# An antibody Fv against an OB domain-containing protein

The starting design is an antibody Fv, made of a heavy chain (HC) and a light chain (LC) variable domain, modelled against an OB domain-containing protein from Nocardiaceae. All structures and binding effects here are inferred by computation, not observed in experiments.

Target: MADDSAPLPLRTQVRDVLDGQVDNGTHAVVIGAFVEVITAGHEQSGLWARGLFVDDTGAVKFWLFPRAFMRTDRKYLDGATQVVVNARVSVSESPALLVNHVSRSGLRDFLTESAP

Starting design: VH: EVKLHQSGAELVNPGASVKISCKAPGYRLSIGYMEWVKQRPGHGLEWIGEIYIESGKTNYNEKFKDKATFTADTSSNTAYMQLSSLTSDDSAVYYCAKDDAIYWGQGTTVTVSS VL: DIELTQSPSSMYASLGERVTITCKASQDIFKEFNWFQQKPGKSPKTLIYHADNLADGVPSRFSGSGSGQDYSLIISSLEFEDMGIYYCLQAYAPPITFGGGTKLELK

Modelled complex:
Amino acid sequence: MADDSAPLPLRTQVRDVLDGQVDNGTHAVVIGAFVEVITAGHEQSGLWARGLFVDDTGAVKFWLFPRAFMRTDRKYLDGATQVVVNARVSVSESPALLVNHVSRSGLRDFLTESAP
Amino acid sequence: EVKLHQSGAELVNPGASVKISCKAPGYRLSIGYMEWVKQRPGHGLEWIGEIYIESGKTNYNEKFKDKATFTADTSSNTAYMQLSSLTSDDSAVYYCAKDDAIYWGQGTTVTVSS
Amino acid sequence: DIELTQSPSSMYASLGERVTITCKASQDIFKEFNWFQQKPGKSPKTLIYHADNLADGVPSRFSGSGSGQDYSLIISSLEFEDMGIYYCLQAYAPPITFGGGTKLELK
Repeated sequence: MADDSAPLPLRTQVRDVLDGQVDNGTHAVVIGAFVEVITAGHEQSGLWARGLFVDDTGAVKFWLFPRAFMRTDRKYLDGATQVVVNARVSVSESPALLVNHVSRSGLRDFLTESAP
Repeated sequence: EVKLHQSGAELVNPGASVKISCKAPGYRLSIGYMEWVKQRPGHGLEWIGEIYIESGKTNYNEKFKDKATFTADTSSNTAYMQLSSLTSDDSAVYYCAKDDAIYWGQGTTVTVSS
Repeated sequence: DIELTQSPSSMYASLGERVTITCKASQDIFKEFNWFQQKPGKSPKTLIYHADNLADGVPSRFSGSGSGQDYSLIISSLEFEDMGIYYCLQAYAPPITFGGGTKLELK
């Protein structure tokens, strides 16, 4: 059975995360852009990034820990590129996206399904 | 619940290659990656690496970069791992896994005759 | 590579006991950390992900805690089906690494 026939995961808005509508540890698909990106870390133990992830509904903190950062095309972190993010929601002290994967793949499908 | 379905057990000769498949039916691979793990009695678990199915981008554990090759077929929603130049040390159970090793396949036993 | 030192390597416990298994990372891993169980001949079954989130279908007697370098798995009241081997893993930085395992046996 081809993957393209599987239903798209339910899209989450940044507002949903900020308002506590998404339980801690939930896997979420969010569409938006990375802004205020700070990169740090060490070459041997891995670089990481943090900052804000924004959509039309708000801005939420994000983390790209070394494993996820290594997988991420740096051009997607420039603030001007809209991307699809697969993330885990963390609400321990404050809401954040723990990003697993960043792509533009499937973006058109999500935007088409969300269009008025 | 995500279900990962792996190909069956393999009995192979030293020096040969084997190709293991892992399917994730009902899961949209275009937004995820597949991980591979080796388990041998007395040696614990070892992460072999990962592949992002859509792009084919890979990240290998340095220990396995000359042993394992990952590929994927997005049209069949299937990831593959090929193990080359097999020796008795390659006899193990191999798992595919997803979402930071939260979901696991049933395992594929590879036995290299010695 | 990030080392995970899991303790104890094996233990005996009685039904109804509270069991605690620990795992220490060689550096801060920011809760990118899971616990899983494996019974003989079976595939791994995730119990806890992201340090303290109970996986779907896992009994509420299991819980996880920790941050930074120090993580714990707790079974509040041991049941017979909890026998097996428990492992930790970190997913913070490549390569993903695993603890050495804890074999849990009935006393």

Numbering runs sequentially along each chain and follows no antibody scheme. Binder residues are marked HC or LC; all others belong to the target.

The Fv sits over a short target helix bearing Pro66, Arg67, Met70 and Arg71. CDR-L3 lies along this helix, while CDR-L1 meets the adjoining Phe65. HC Glu50 forms salt bridges with Arg67 and Arg71, and HC Asp100 with Arg67 and Arg88. CDR-H2 reaches the strand carrying His101, and CDR-H1 extends toward the target's N-terminus. Each variant is built from, and compared with, the best design so far, called the incumbent.

## The heavy chain beside His101

The first variant combines HC Y52L, HC N59S and LC A93V. HC Tyr52 packs against His101 and hydrogen-bonds to it and to Ser103, HC Asn59 rests on Met70, and LC Ala93 touches Pro66. Adding these mutations should make binding weaker, so the incumbent stays.

HC Leu52 still meets His101 but makes no hydrogen bonds, HC Ser59 loses Met70, and LC Val93 remains on Pro66. HC Glu54 picks up a hydrogen bond to Ser103, while LC His50 leaves Arg88. Smaller side chains may cover His101 and Met70 less well, though the mutations cannot be judged separately.

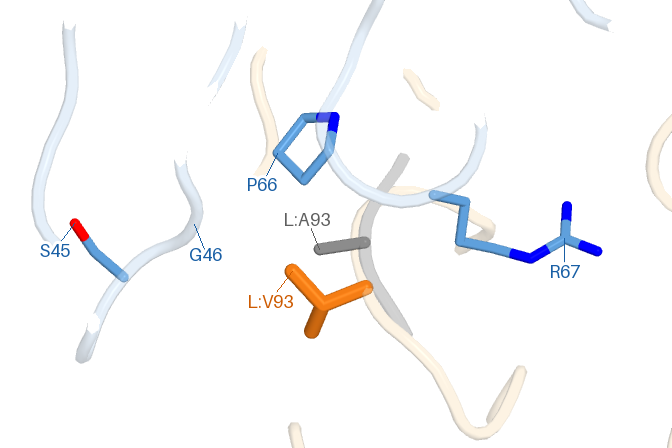
LC A93V with target Ser45, Gly46, Pro66 and Arg67; in close-ups the old side chain is gray, the new one orange and the target's residues blue. In every panel, a dashed line is a polar contact in that particular model; a bond that most other predictions lack is treated as absent in the text.

Next come HC Y33W, HC I53L and LC A91S. HC Tyr33 lies against Arg71 and Asn100, HC Ile53 has no stable contact, and the backbone of LC Ala91 hydrogen-bonds to Arg67. The predicted verdict is strongly stabilizing for binding, and this variant becomes the incumbent.

HC Trp33 keeps Arg71 and now packs against and hydrogen-bonds to His101. HC Leu53 stays out of contact, and LC Ser91 preserves the backbone bond. Nearby, HC Leu29 gains Phe110 and HC Ile31 loses Pro9. An indole offers a broad face to arginine and an NH for hydrogen bonding, making tryptophan a plausible contributor, but the gain belongs to the set.

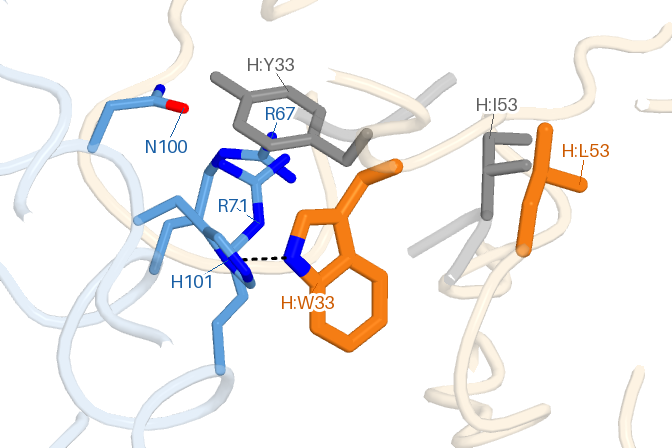
HC Y33W and I53L with target Arg67, Arg71, Asn100 and His101.

HC L29Y replaces a leucine that nestles among Leu8, Pro9, Gly106 and Phe110. With this mutation, predicted affinity holds about steady, and the incumbent is kept.

HC Tyr29 retains Leu8 and Gly106, gives up Pro9 and Phe110, and hydrogen-bonds to Asp109. The polar contact may roughly repay the lost hydrophobic packing.

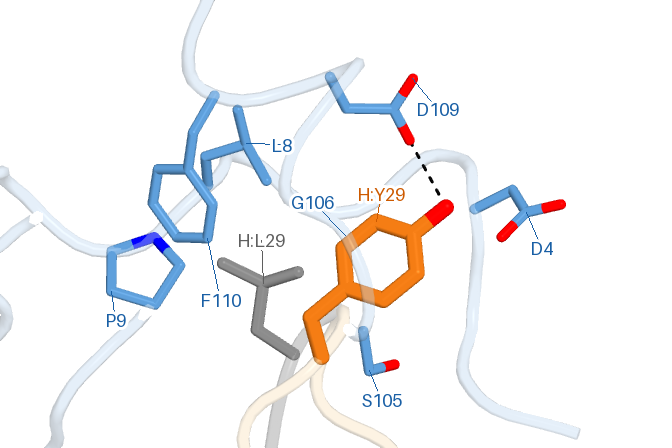
HC L29Y with target Asp4, Leu8, Pro9, Ser105, Gly106, Asp109 and Phe110.

## The helix and its flanking contacts

HC L29I, HC E35Q and LC P94R alter that same leucine, a glutamate paired with Arg67, and a proline lying across Pro66, Arg67 and Met70. Taken together, they appear in the model to disfavor binding strongly.

The variant cannot be placed on the target with confidence, so its contacts are unknown. Removing a negative charge and adding a positive one near Arg67 could be responsible, but this is an inference from chemistry alone.

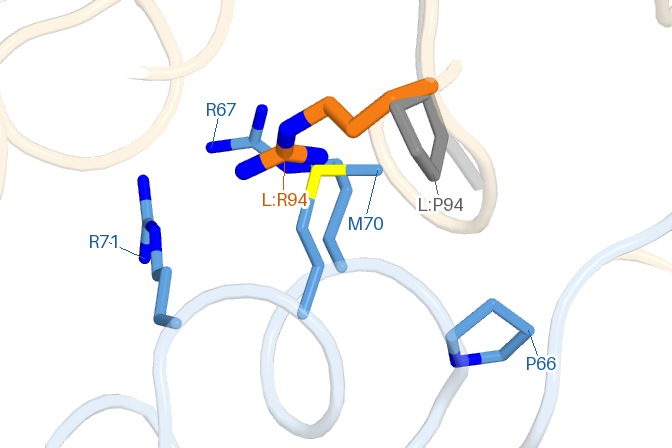
LC P94R, with the variant laid onto the earlier design's pose, beside target Pro66, Arg67, Met70 and Arg71.

HC Y52F removes only the hydroxyl from a tyrosine that packs against and hydrogen-bonds to His101. The prediction makes this a neutral change for binding, and the tyrosine stays.

HC Phe52 keeps the packing without the hydrogen bond. The hydroxyl therefore seems dispensable, and the earlier variant with leucine may have suffered from losing the ring or from its other mutations.

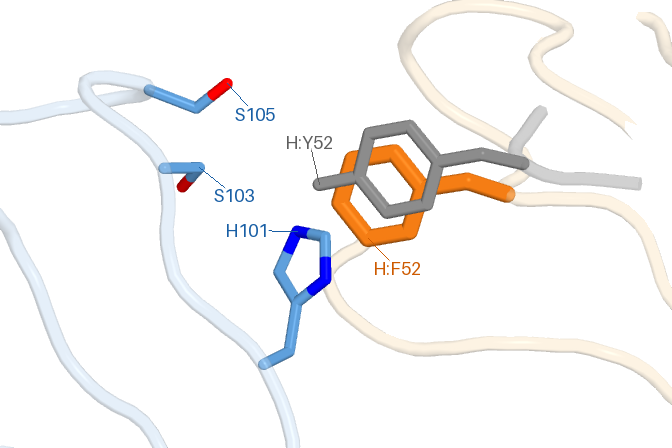
HC Y52F with target His101, Ser103 and Ser105.

Another variant joins HC L29I, HC I31S and LC S91W. In the incumbent, HC Leu29 occupies its hydrophobic patch, HC Ile31 touches Ala2, and LC Ser91 bonds to Arg67 through its backbone. Introduced into this binder, the mutations are a predicted setback.

Neither HC Ile29 nor HC Ser31 holds a contact, and HC Arg28 loses a salt bridge to Asp109. LC Trp91 keeps the backbone bond and adds packing on Arg67, which apparently does not make up for the loosening of CDR-H1.

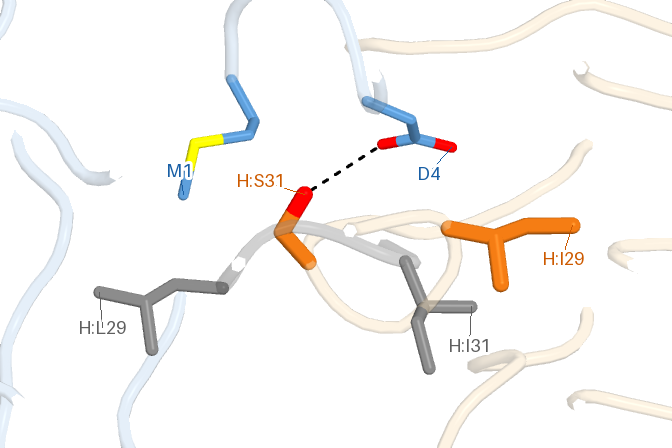
HC L29I and I31S, with the old binder laid onto the new pose, beside target Met1 and Asp4.

LC F30L, Y92Q and P94A all replace ring-containing residues. LC Phe30 packs against Phe65; LC Tyr92 covers Phe65 and Pro66 and shares a main-chain hydrogen bond with Arg67; LC Pro94 lies on the helix. Adding these mutations should make binding much weaker.

No reliable binding position emerges. Stripping so much nonpolar surface from around Phe65 and Pro66 is a likely cause, although the share of each mutation is unknown.

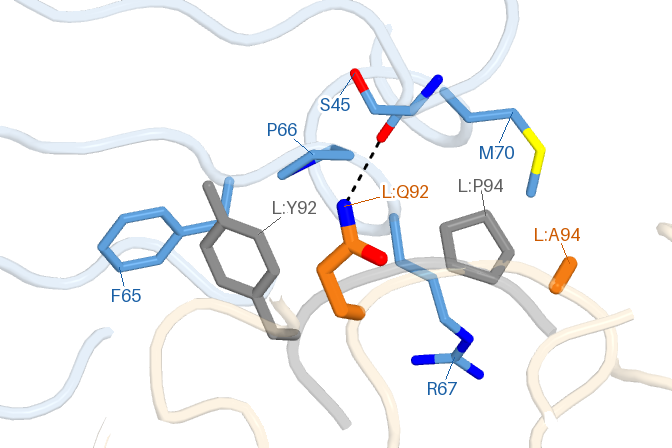
LC Y92Q and P94A with target Ser45, Phe65, Pro66, Arg67 and Met70.

HC W33Y restores the original tyrosine, accompanied by HC K57L and LC H50E. HC Trp33 engages Arg71 and His101, HC Lys57 hydrogen-bonds to the Met70 backbone, and LC His50 leans on Arg88. The computed verdict is destabilizing for binding.

HC Tyr33 keeps only Arg71, and HC Leu57, whose side chain cannot donate a hydrogen bond, just grazes that arginine. LC Glu50 gains a salt bridge to Arg88 and a hydrogen bond to His27, but HC Arg28 loses Ala6, Leu8 and Asp109. The heavy-chain losses seem to outweigh the new ion pair, which fits a role for tryptophan without isolating it.

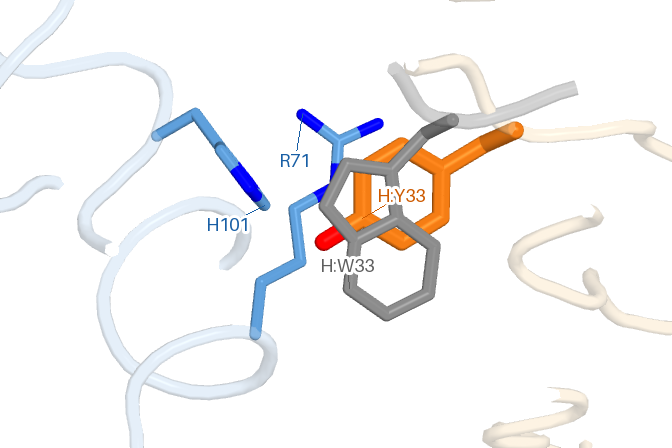
HC W33Y with target Arg71 and His101.

## CDR-L3 and its surroundings

LC P95A changes a proline that makes no lasting contact with the target. Through this mutation the predicted affinity rises, and the variant becomes the incumbent.

LC Ala95 makes no contact either, but the binder shifts, and the backbone of neighboring LC Pro94 gains a hydrogen bond to Arg67. HC Arg28 loses Ala6, HC Leu29 loses Phe110, and HC Asp100 loses a hydrogen bond to Asn100. Proline restricts the backbone, so its removal may let the loop settle better against the helix.

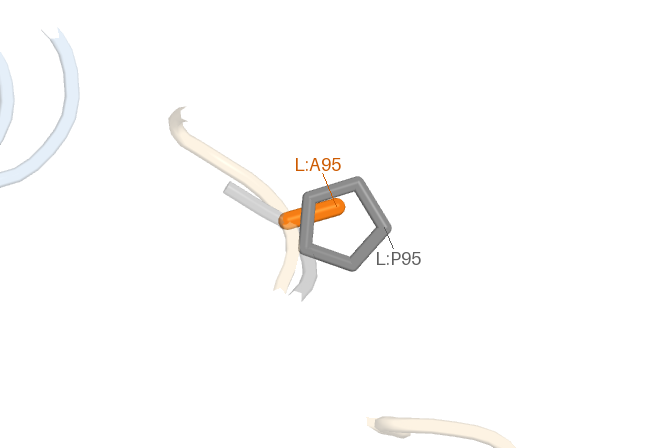
LC P95A, with no target residue close enough to be drawn.

HC G26F, LC H50D and LC Y92D follow. HC Gly26 has no regular partner, LC His50 now hydrogen-bonds to Arg88 as well as packing on it, and LC Tyr92 covers Phe65 and Pro66. As a group, the mutations appear to disfavor modelled binding heavily.

HC Phe26 only brushes Met1 and Asp3. LC Asp50 forms a salt bridge with Arg88 and a hydrogen bond to His27. LC Asp92 keeps the main-chain bond to Arg67 but loses the packing. A small charged group is a poor match for Phe65 and Pro66, which may explain much of the decline.

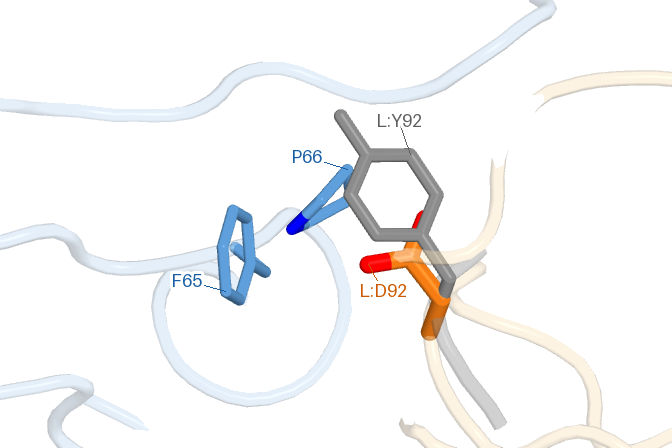
LC Y92D with target Phe65 and Pro66.

LC I96R replaces an isoleucine that packs against Arg67. On the prediction, it is a loser for binding by a wide margin.

LC Arg96 still touches Arg67, bringing like charges together. The binder moves, HC Asp100 stops packing on Arg67, and LC Glu32 loses its salt bridge to Arg88. Since this is a lone mutation, the penalty can be assigned to it, with repulsion the probable cause.

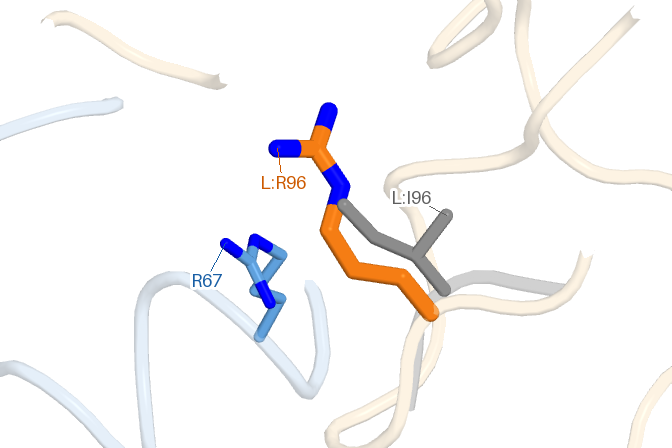
LC I96R with target Arg67.

The next variant carries HC G26L, LC Y92D and LC P94V. HC Gly26 is free of the target, LC Tyr92 lies on Phe65 and Pro66, and LC Pro94 touches Gly46, Pro66 and Met70 while its backbone bonds to Arg67. Introduced together, these are a large setback for predicted binding.

HC Leu26 scarcely reaches Asp4. LC Val94 preserves most of the proline's contacts, trading Gly46 for a main-chain bond to Ser45, while HC Asp100 no longer packs on Arg67. LC Asp92 again keeps only its main-chain bond. The repeated loss of aromatic packing is suggestive, although both variants also replace HC Gly26.

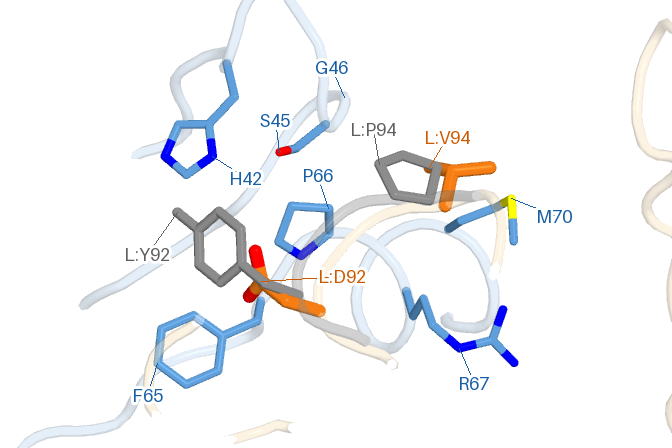
LC P94V and Y92D with target His42, Ser45, Gly46, Phe65, Pro66, Arg67 and Met70.

## CDR-H2 and CDR-H3

HC T58A shortens a threonine with no persistent target contact. Adding it should leave binding essentially no different, and the incumbent is retained.

HC Ala58 is also out of contact, so this side chain probably contributes little to the interface.

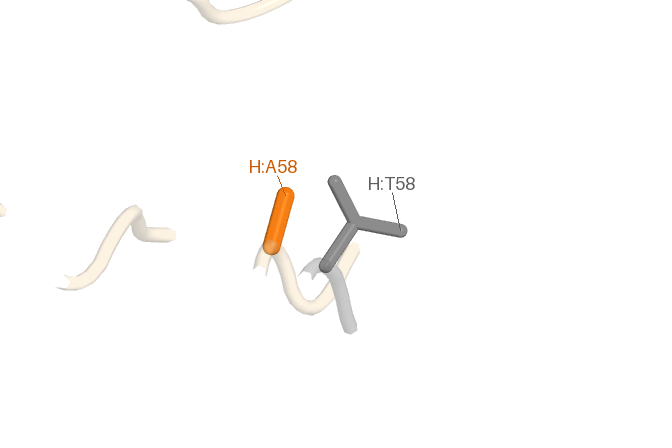
HC T58A, with no target residue close enough to be drawn.

HC D100W replaces an aspartate that, in the incumbent, packs against Arg67 and forms salt bridges with Arg67 and Arg71. The predicted verdict is severely destabilizing for binding.

HC Trp100 instead packs against His27 and Asn100 and hydrogen-bonds to the latter. These contacts seem a poor exchange for a compact negative charge beside the helix arginines.

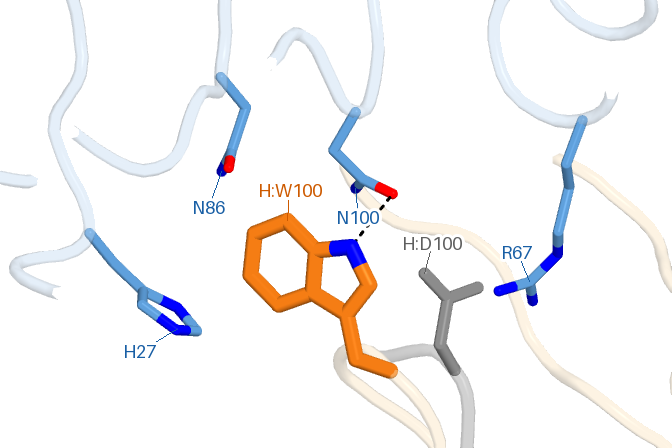
HC D100W, with the old binder laid onto the new pose, beside target His27, Arg67, Asn86 and Asn100.

HC G26N, HC D100E and LC P94L change the noncontacting glycine, the aspartate paired with Arg67 and Arg71, and the proline on the helix. With these mutations, predicted affinity falls.

HC Asn26 lightly touches Ala6. HC Glu100 pairs only with Arg71, and LC Leu94 keeps Met70 and the backbone bond to Arg67 but loses its other packing. As the binder shifts, CDR-H1 gains contacts with Ala6, Pro7 and Leu8, HC Asn59 leaves Met70, and Arg88 loses its salt bridge with LC Glu32 and hydrogen bond with LC His50. Side-chain length may matter alongside charge at HC 100, though the other mutations could also drive the shift.

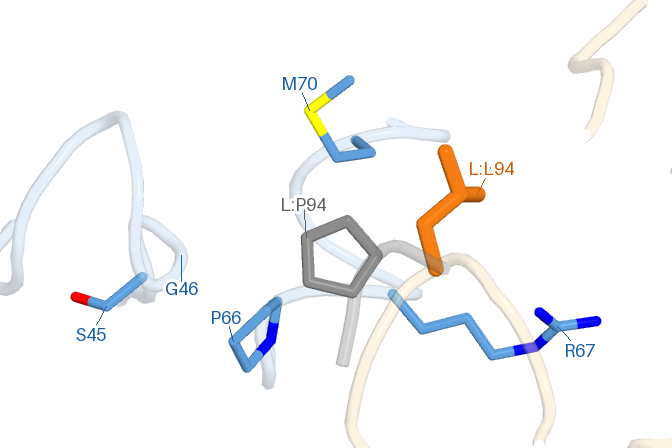
LC P94L with target Ser45, Gly46, Pro66, Arg67 and Met70.

## What the target wants from a binder

The best design carries HC Y33W, HC I53L, LC A91S and LC P95A. It is predicted to bind far better than the starting design, with a confidently modelled interface.

Final design: VH: EVKLHQSGAELVNPGASVKISCKAPGYRLSIGWMEWVKQRPGHGLEWIGEIYLESGKTNYNEKFKDKATFTADTSSNTAYMQLSSLTSDDSAVYYCAKDDAIYWGQGTTVTVSS VL: DIELTQSPSSMYASLGERVTITCKASQDIFKEFNWFQQKPGKSPKTLIYHADNLADGVPSRFSGSGSGQDYSLIISSLEFEDMGIYYCLQSYAPAITFGGGTKLELK

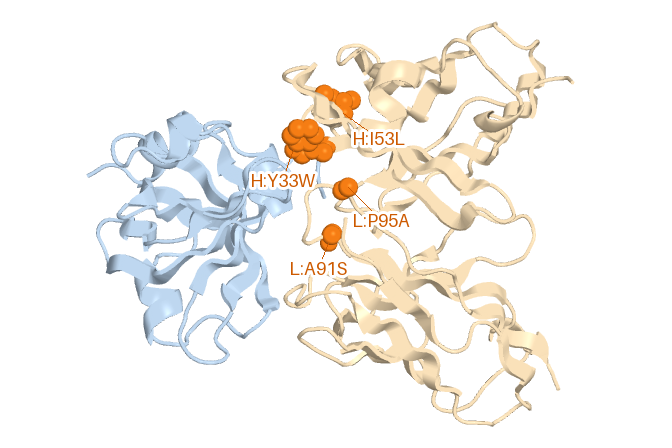
The whole final complex, with the target pale blue, the binder pale orange and side chains that differ from the start as orange spheres.

The predictions favor acidic residues around the helix arginines. HC Glu35, Glu50 and Asp100 each pair with Arg67 and Arg71, while LC Ile96 packs against Arg67. The clearest things to avoid are a positive charge at LC 96 and a bulky, uncharged replacement for HC Asp100. Arg88 is served by LC Glu32 and His50, and variants with an extra acid at LC 50 bring no predicted gain.

Phe65 and Pro66 appear to want rings, supplied by LC Phe30, Tyr92 and Pro94, although these are only ever replaced in combination. Arg67 also bonds to the CDR-L3 backbone, and the predictions prefer alanine to proline at LC 95, a position that never touches the target.

On the heavy chain, the favored design places tryptophan at HC 33 against Arg71, though its contact with His101 does not persist in the final model. Tyrosine or phenylalanine at HC 52 suits His101, and HC Lys57 and Asn59 engage Met70. HC 29 tolerates tyrosine and HC 58 tolerates alanine. Overall, the predictions favor preserving charge and shape around Arg67 and Arg71 over adding contacts at the edge of the site.